Side-chain substitutions in a minibinder against a methyltransferase DNA-binding domain

The target is a methylated-DNA-[protein]-cysteine S-methyltransferase DNA binding domain-containing protein from Alphaproteobacteria.

Target sequence: MTISDNEWHIRAEMALAVAMKNRTLITYADLAEAAAIPTPHRINKLSGWLESTMDDDHAQSMPLRAAWVISRARGGLPAPGFFIKCKELGLYDGATEGAAATAFHLNLLA

Starting binder sequence: MDEIRRRLRELLREPDSERAFLNFLSRQPLAAIAEIRRVAREMARTASERDREKLREFIYIVNDFLY

Backbone model:
Amino acid sequence: MTISDNEWHIRAEMALAVAMKNRTLITYADLAEAAAIPTPHRINKLSGWLESTMDDDHAQSMPLRAAWVISRARGGLPAPGFFIKCKELGLYDGATEGAAATAFHLNLLA
Amino acid sequence: MDEIRRRLRELLREPDSERAFLNFLSRQPLAAIAEIRRVAREMARTASERDREKLREFIYIVNDFLY
Repeated sequence: MTISDNEWHIRAEMALAVAMKNRTLITYADLAEAAAIPTPHRINKLSGWLESTMDDDHAQSMPLRAAWVISRARGGLPAPGFFIKCKELGLYDGATEGAAATAFHLNLLA
Repeated sequence: MDEIRRRLRELLREPDSERAFLNFLSRQPLAAIAEIRRVAREMARTASERDREKLREFIYIVNDFLY
């Protein structure tokens, strides 16, 4: 059974808000599951939504919600796409991994 | 920029443009992938309806690499 985009967007917002309130990082997979994003292509769908939240947050001078979503395979860093989006927004011009990426990410979570 | 745009136009003409693009993308370093996404979005703004659909699929494939 497929759930409409509006419904899973709301669930994603709620799950991410809980993670932020608790100051707990959440993986892309766990967020996609919590939002009950319809298969197939859950992570691709989620990434599109996350990048739209980055546009909104940046435009409103709000902290980037998407910074709380991380890849377990990357040792707790967000996916490369997050850093590329930050570059597109003018917030970051470094590598997508390593010391610079880690420092930038930690600063966003402060 | 002109080179990426030229390559994307070539890929749009392939009979199986999705597979051709995936093969092309798999050989690119991450920095090139980021630029390819930017150029594809730029081209999609002025493309024909058919090309716009294919460019949206290219961008979708890029996002699979990025996330």

All structures and outcomes described here come from computation, so they reflect predicted binding and no measured affinity.

The first variant, Ala34→Gly + Tyr60→His + Asp64→Glu, underperforms the starting binder in silico. The binder's Tyr60 packs against the target's His41 and Asn44 and hydrogen-bonds to both, whereas the smaller histidine retains only Asn44. Glu64, one methylene longer than aspartate, loses its hydrogen bond to Asn44, and Gly34 lacks the methyl group that rested on the target's Ile84. Any of these losses could contribute. The starting binder remains the running best.

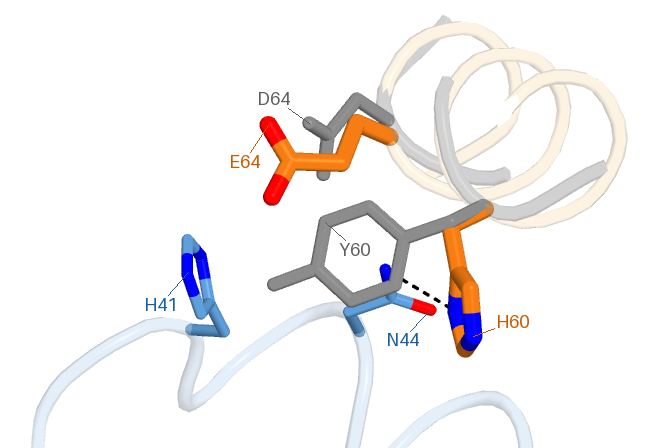
Tyr60→His and Asp64→Glu beside the target's His41 and Asn44, with old side chains in gray, new ones in orange and target residues in blue. Here and below, any dashes link polar atoms that lie close in one sampled model; the text follows the consensus of the predictions, so the two can differ.

With Asn63→Asp + Asp64→His + Tyr67→His, predicted binding is greatly reduced, and no reliable bound arrangement emerges. Tyr67, the binder's C-terminal residue, normally lies against the target's Tyr28, Ser47, Glu51, Ala79 and Gly81, hydrogen-bonding to Glu51 and the backbone of Gly81 and Phe82. Histidine probably cannot span this site, although the two accompanying changes near the target's Asn44 may also matter.

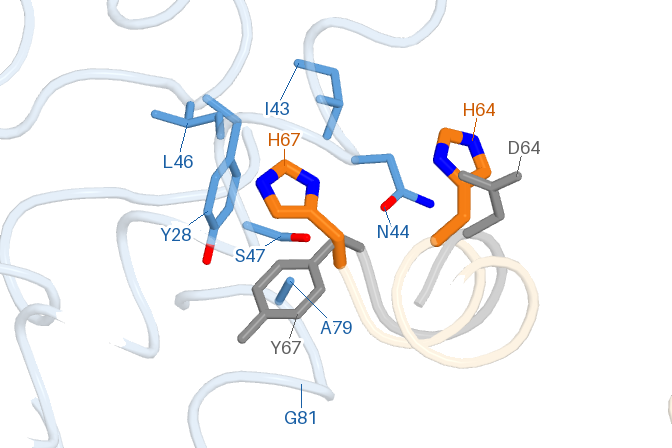
Tyr67→His and Asp64→His, overlaid on the earlier pose near the target's Tyr28, Asn44, Ser47 and Gly81.

Asn63→Ile + Leu66→Ile + Tyr67→Ala also underperforms badly in silico, with no dependable placement on the target. Alanine removes both the ring and the hydroxyl of Tyr67. The binder's Leu66 packs on the target's Gly81 and Ile84 and makes a main-chain hydrogen bond with Gly81, a close approach that β-branched isoleucine might disturb.

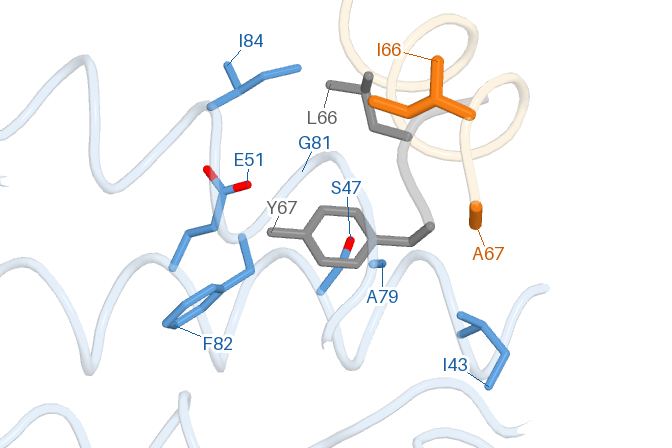
Tyr67→Ala and Leu66→Ile, overlaid on the earlier pose near the target's Glu51, Gly81, Phe82 and Ile84.

For Leu11→Ala + Arg41→Ser + Asn63→Asp, predicted binding is sharply reduced and the pose becomes uncertain. The binder's Arg41 forms salt bridges with the target's Glu51 and Glu88, which short, neutral serine cannot replace. Asp63 adds negative charge near this acidic surface. Leu11 has no persistent target contact, but trimming it could loosen the binder's own fold.

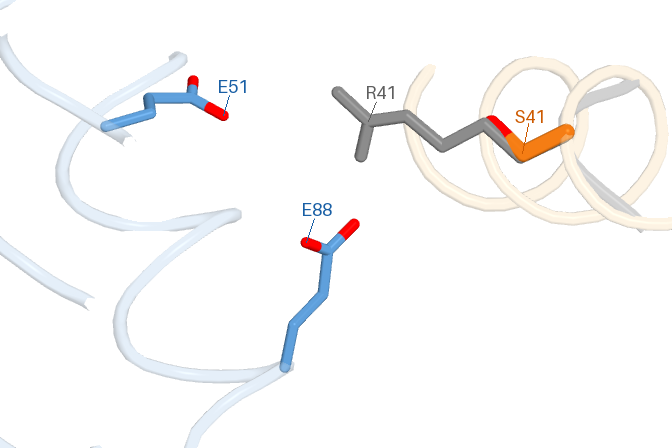
Arg41→Ser, overlaid on the earlier pose beside the target's Glu51 and Glu88.

Leu30→Ile + Tyr60→Gln + Asp64→Asn underperforms the running best in silico. The binder's Leu30 covers the target's Pro80, Ile84 and Thr96, while isoleucine only grazes the latter two. Gln60 stays against the target's Asn44 but gives up His41, as histidine did. Because Asn64 preserves the hydrogen bond to Asn44, the lost contacts at positions 30 and 60 are the likelier causes.

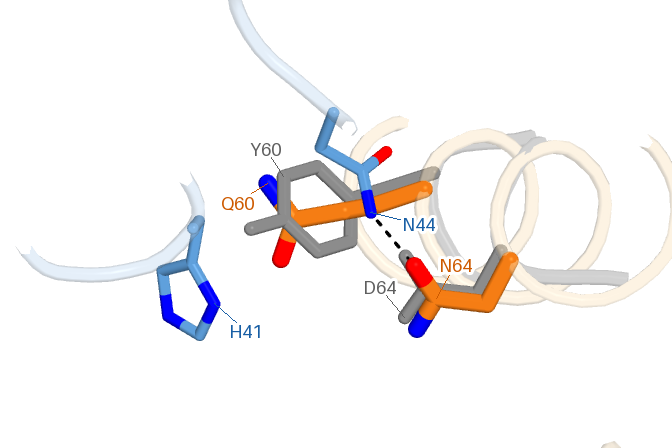
Tyr60→Gln and Asp64→Asn beside the target's His41 and Asn44.

With Glu35→Arg + Glu42→Ala + Val62→Ala, predicted binding is improved, and this variant becomes the running best. None of these positions contacts the target steadily before or after, but the interface shifts. The binder's Arg38 takes over from Arg37 in pairing with the target's Glu88, and Asn63 now packs on Asn44 and hydrogen-bonds to Ser47. Meanwhile, binder residues Leu30 and Ala34 ease away from Thr96 and Ile84, respectively. A more positive third helix may suit the target's glutamates, though no single substitution can be credited.

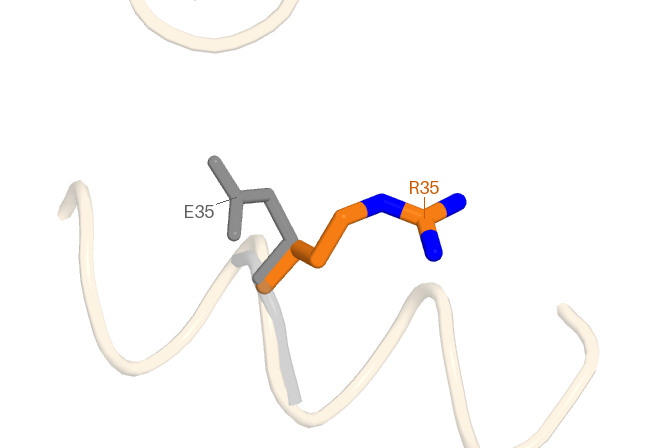
Glu35→Arg, with the old binder overlaid on the new pose and no target residue near enough to draw.

Arg38→Gln + Asn63→Asp + Leu66→Met falls far below the new running best in silico and finds no convincing pose. Glutamine cannot maintain the salt bridge to the target's Glu88, aspartate lacks the amide donor that Asn63 can offer Ser47, and methionine changes the shape presented to Gly81. Asp63 has now appeared in three heavily penalized variants, though never alone.

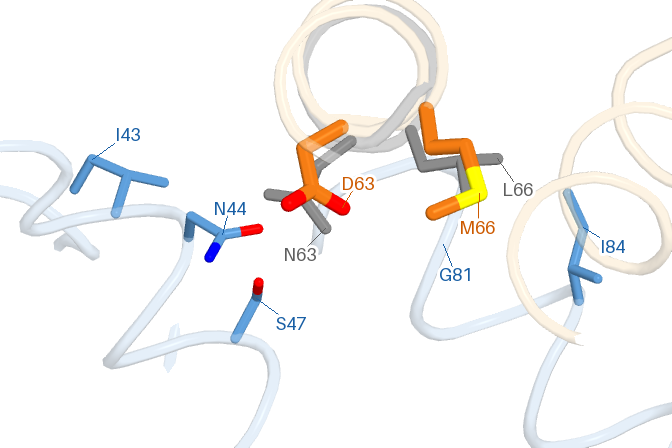
Leu66→Met and Asn63→Asp, overlaid on the earlier pose near the target's Asn44, Ser47, Gly81 and Ile84.

Predicted binding is reduced by Leu30→Met + Ala34→Arg + Ile59→Val. The contacts alone would suggest a gain: Met30 packs on the target's Ile84 as well as Pro80, and Arg34 forms salt bridges with Glu51 and Glu88. However, Arg34 also comes close to the target's positively charged Lys85, and repulsion may offset those bridges. Val59, like isoleucine, only brushes the target's Asn44.

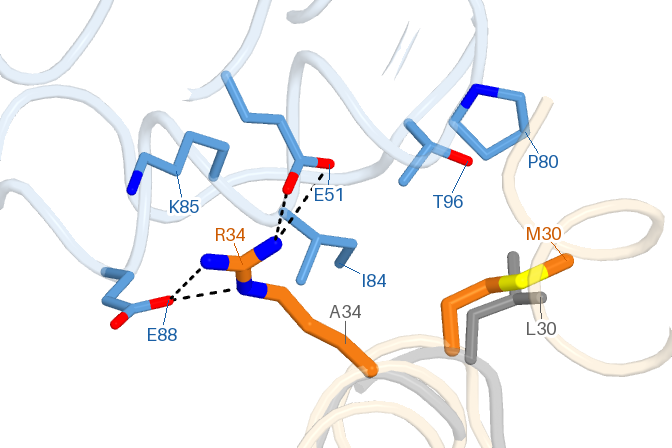
Ala34→Arg and Leu30→Met among the target's Glu51, Pro80, Ile84, Lys85 and Glu88.

Leu30→Glu + Arg37→Ala + Leu66→Ile underperforms by a wide margin in silico, leaving the bound geometry unresolved. Glutamate brings a charge to a position that packed on the target's nonpolar Pro80, and alanine removes the salt bridge to Glu51. Isoleucine again alters the branching next to the target's Gly81.

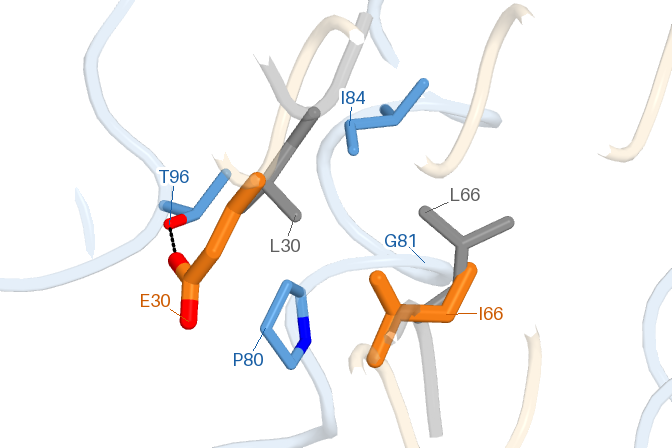
Leu30→Glu and Leu66→Ile near the target's Pro80, Gly81, Ile84 and Thr96.

Leu30→Ala + Ala31→Arg + Leu66→Asp leaves predicted binding much reduced, without a trustworthy pose. The two leucines that covered the target's Pro80 and Gly81 give way to a methyl group and a carboxylate, probably leaving little hydrophobic contact there. Arg31 adds bulk and charge where alanine only skimmed the target's Ile84.

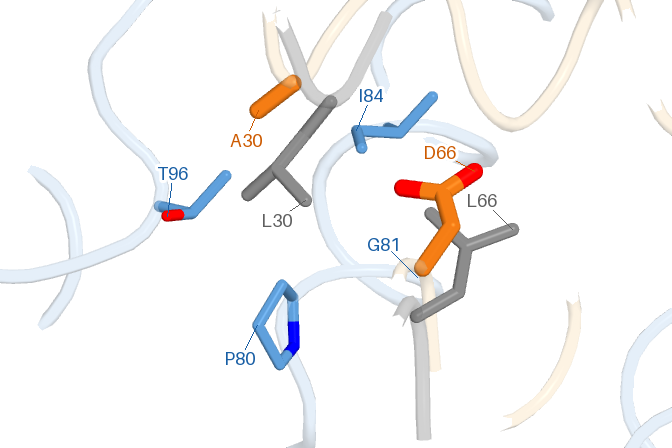
Leu66→Asp and Leu30→Ala, overlaid on the earlier pose near the target's Pro80, Gly81 and Ile84.

The variant Arg37→Leu + Ile59→Leu + Leu66→Tyr strongly underperforms in silico, and its position on the target is uncertain. Leucine at 37 offers no charge to the target's Glu51, while a tyrosine ring may fit poorly where Leu66 lies close against Gly81. Position 59 has little contact to lose.

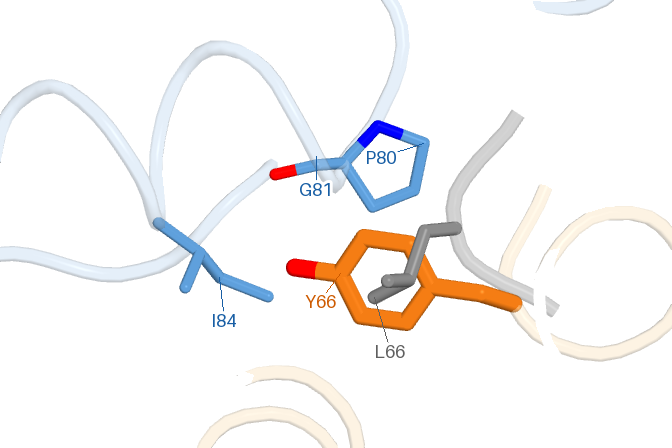
Leu66→Tyr, overlaid on the earlier pose beside the target's Pro80, Gly81 and Ile84.

Ser17→Pro + Leu22→Gly + Ala32→Glu outperforms the running best in silico and replaces it. Positions 17 and 22 lie in the binder's second helix and position 32 in its third. None engages the target consistently before or after substitution, so the contacts do not explain the gain. An effect on the binder's own conformation is possible.

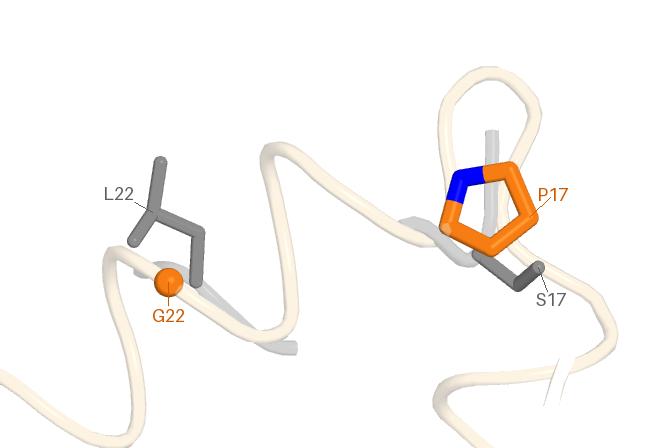
Ser17→Pro and Leu22→Gly, with no target residue close enough to appear.

With Met1→Ser + Leu30→Phe + Arg50→Glu, predicted binding is improved, and all three substitutions are carried forward. In the preceding running best, Leu30 packs only on the target's Ile84, whereas phenylalanine covers Pro80, Ile84 and Thr96 together. A broad nonpolar ring suits this largely hydrophobic patch. Since positions 1 and 50 stay out of steady contact, Phe30 is the most plausible contributor, although it is not tested alone.

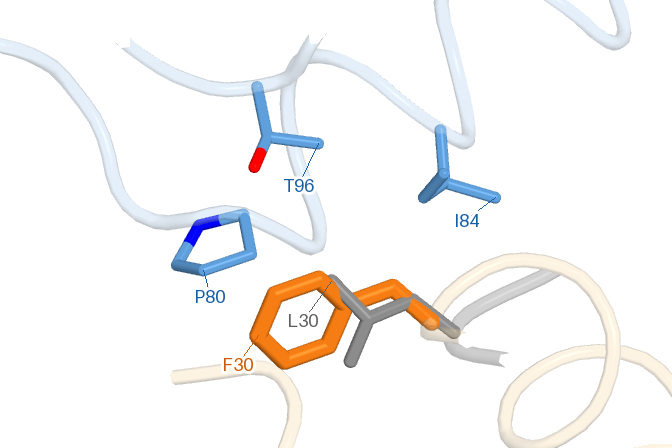
Leu30→Phe against the target's Pro80, Ile84 and Thr96.

Phe30→Glu + Tyr60→Arg + Asn63→Arg markedly underperforms this running best in silico. Glu30 hydrogen-bonds to the target's Thr96 but loses Ile84. Arg60 makes a backbone hydrogen bond with Asn44 yet gives up tyrosine's packing on that residue and His41, while Arg63 hydrogen-bonds to Asn44 and Ser47. The binder's Arg37 and Arg41 replace Arg38 at the target's Glu88, and Leu66 loses its packing on Gly81. The added polar contacts apparently cannot make up for the lost packing.

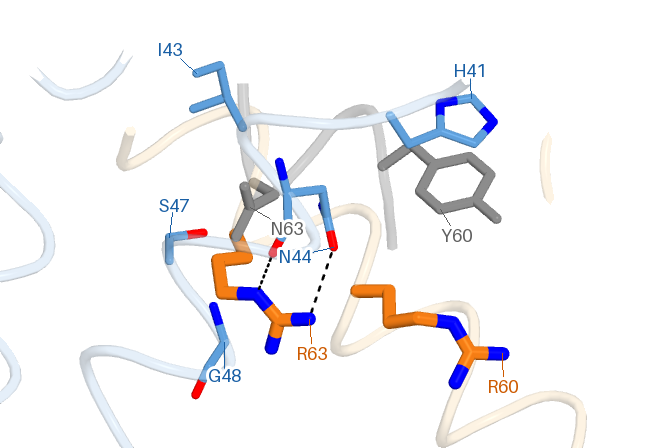
Asn63→Arg and Tyr60→Arg near the target's His41, Asn44, Ser47 and Gly48.

Predicted binding is greatly reduced with Phe30→Leu + Ala34→Pro + Phe65→Val. The restored leucine only grazes the three target residues that phenylalanine covered, and Val65 loses a light contact with the target's Pro80. Pro34 does pack on Ile84, but proline lacks the amide hydrogen needed within a helix and may distort the one carrying the binder's Arg37 and Arg38.

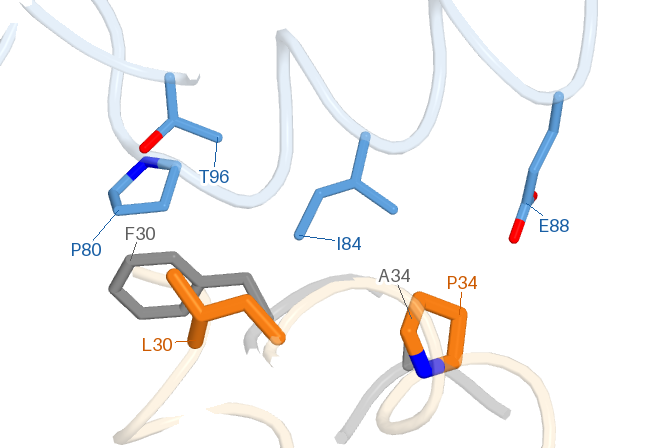
Phe30→Leu and Ala34→Pro near the target's Pro80, Ile84, Glu88 and Thr96.

Ala31→Thr + Ala34→Glu + Leu66→Pro underperforms severely in silico and yields no credible complex. Proline may bend the end of the binder's fourth helix, where the main chain hydrogen-bonds to the target's Gly81. Glu34 introduces a like charge near the target's Glu88, and Thr31 enlarges a side chain beside Ile84.

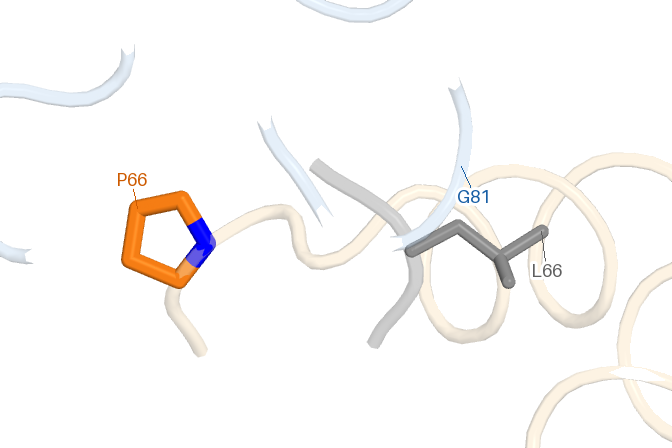
Leu66→Pro, overlaid on the earlier pose beside the target's Gly81.

With Arg37→Lys + Asn63→His + Tyr67→Arg, predicted binding is far reduced and no pose is well supported. Lysine keeps the charge facing the target's Glu51 but lacks arginine's reach and paired hydrogen-bond donors. Histidine may not reproduce the fit of Asn63 against Asn44 and Ser47, and flexible arginine is probably a poor replacement for the ring of Tyr67.

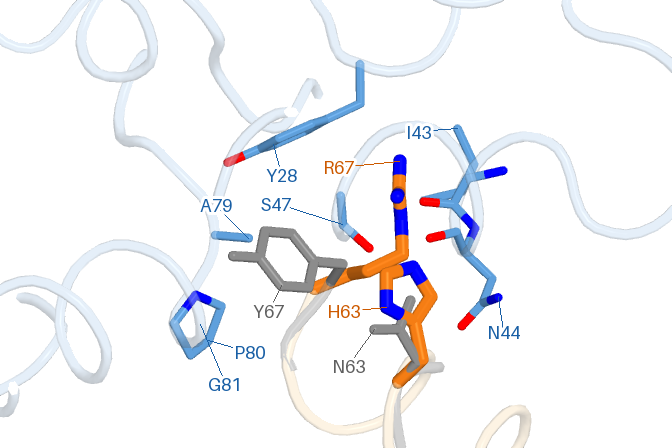
Tyr67→Arg and Asn63→His, overlaid on the earlier pose near the target's Tyr28, Asn44, Ser47 and Gly81.

The best design overall carries Met1→Ser + Ser17→Pro + Leu22→Gly + Leu30→Phe + Ala32→Glu + Glu35→Arg + Glu42→Ala + Arg50→Glu + Val62→Ala. It far outperforms the starting binder in silico, and its interface is predicted with confidence.

Final binder sequence: SDEIRRRLRELLREPDPERAFGNFLSRQPFAEIARIRRVARAMARTASEEDREKLREFIYIANDFLY

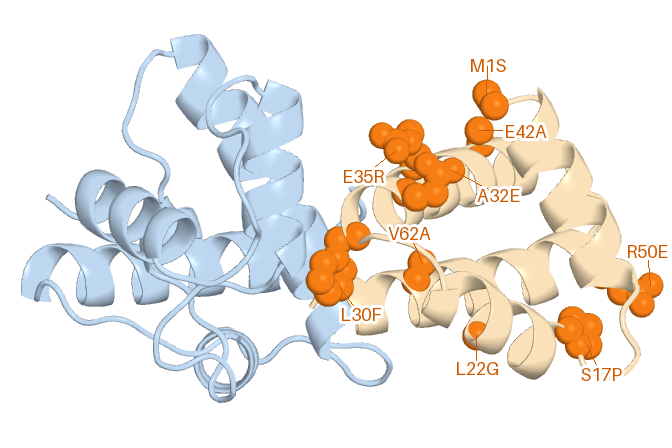
The final complex, with the target in pale blue, the binder in pale orange and side chains that differ from the start as orange spheres.

Against this target, the predictions favor three well-fitted aromatic residues on the binder: Phe30 over the target's Pro80, Ile84 and Thr96; Tyr60 against His41 and Asn44; and Tyr67 among Tyr28, Ser47, Ala79 and Gly81, hydrogen-bonded to Glu51. They favor leucine at binder position 66, with its backbone bonded to the target's Gly81, and a small neutral amide at 63 to meet Asn44 and Ser47. The binder's Arg37 and Arg38 supply positive partners for the target's Glu51 and Glu88, while alanines at 31 and 34 remain the preferred neighbors of Ile84.

The predictions disfavor charge or reduced bulk at position 30, loss of the interface arginines, aspartate at 63, proline at 34 and every tested replacement at 60, 66 and 67. Since substitutions always come in groups, these preferences are inferences. Together they suggest preserving the close packing, being wary of extra polar contacts that displace it, and also exploring positions away from the interface, where most of the retained substitutions lie.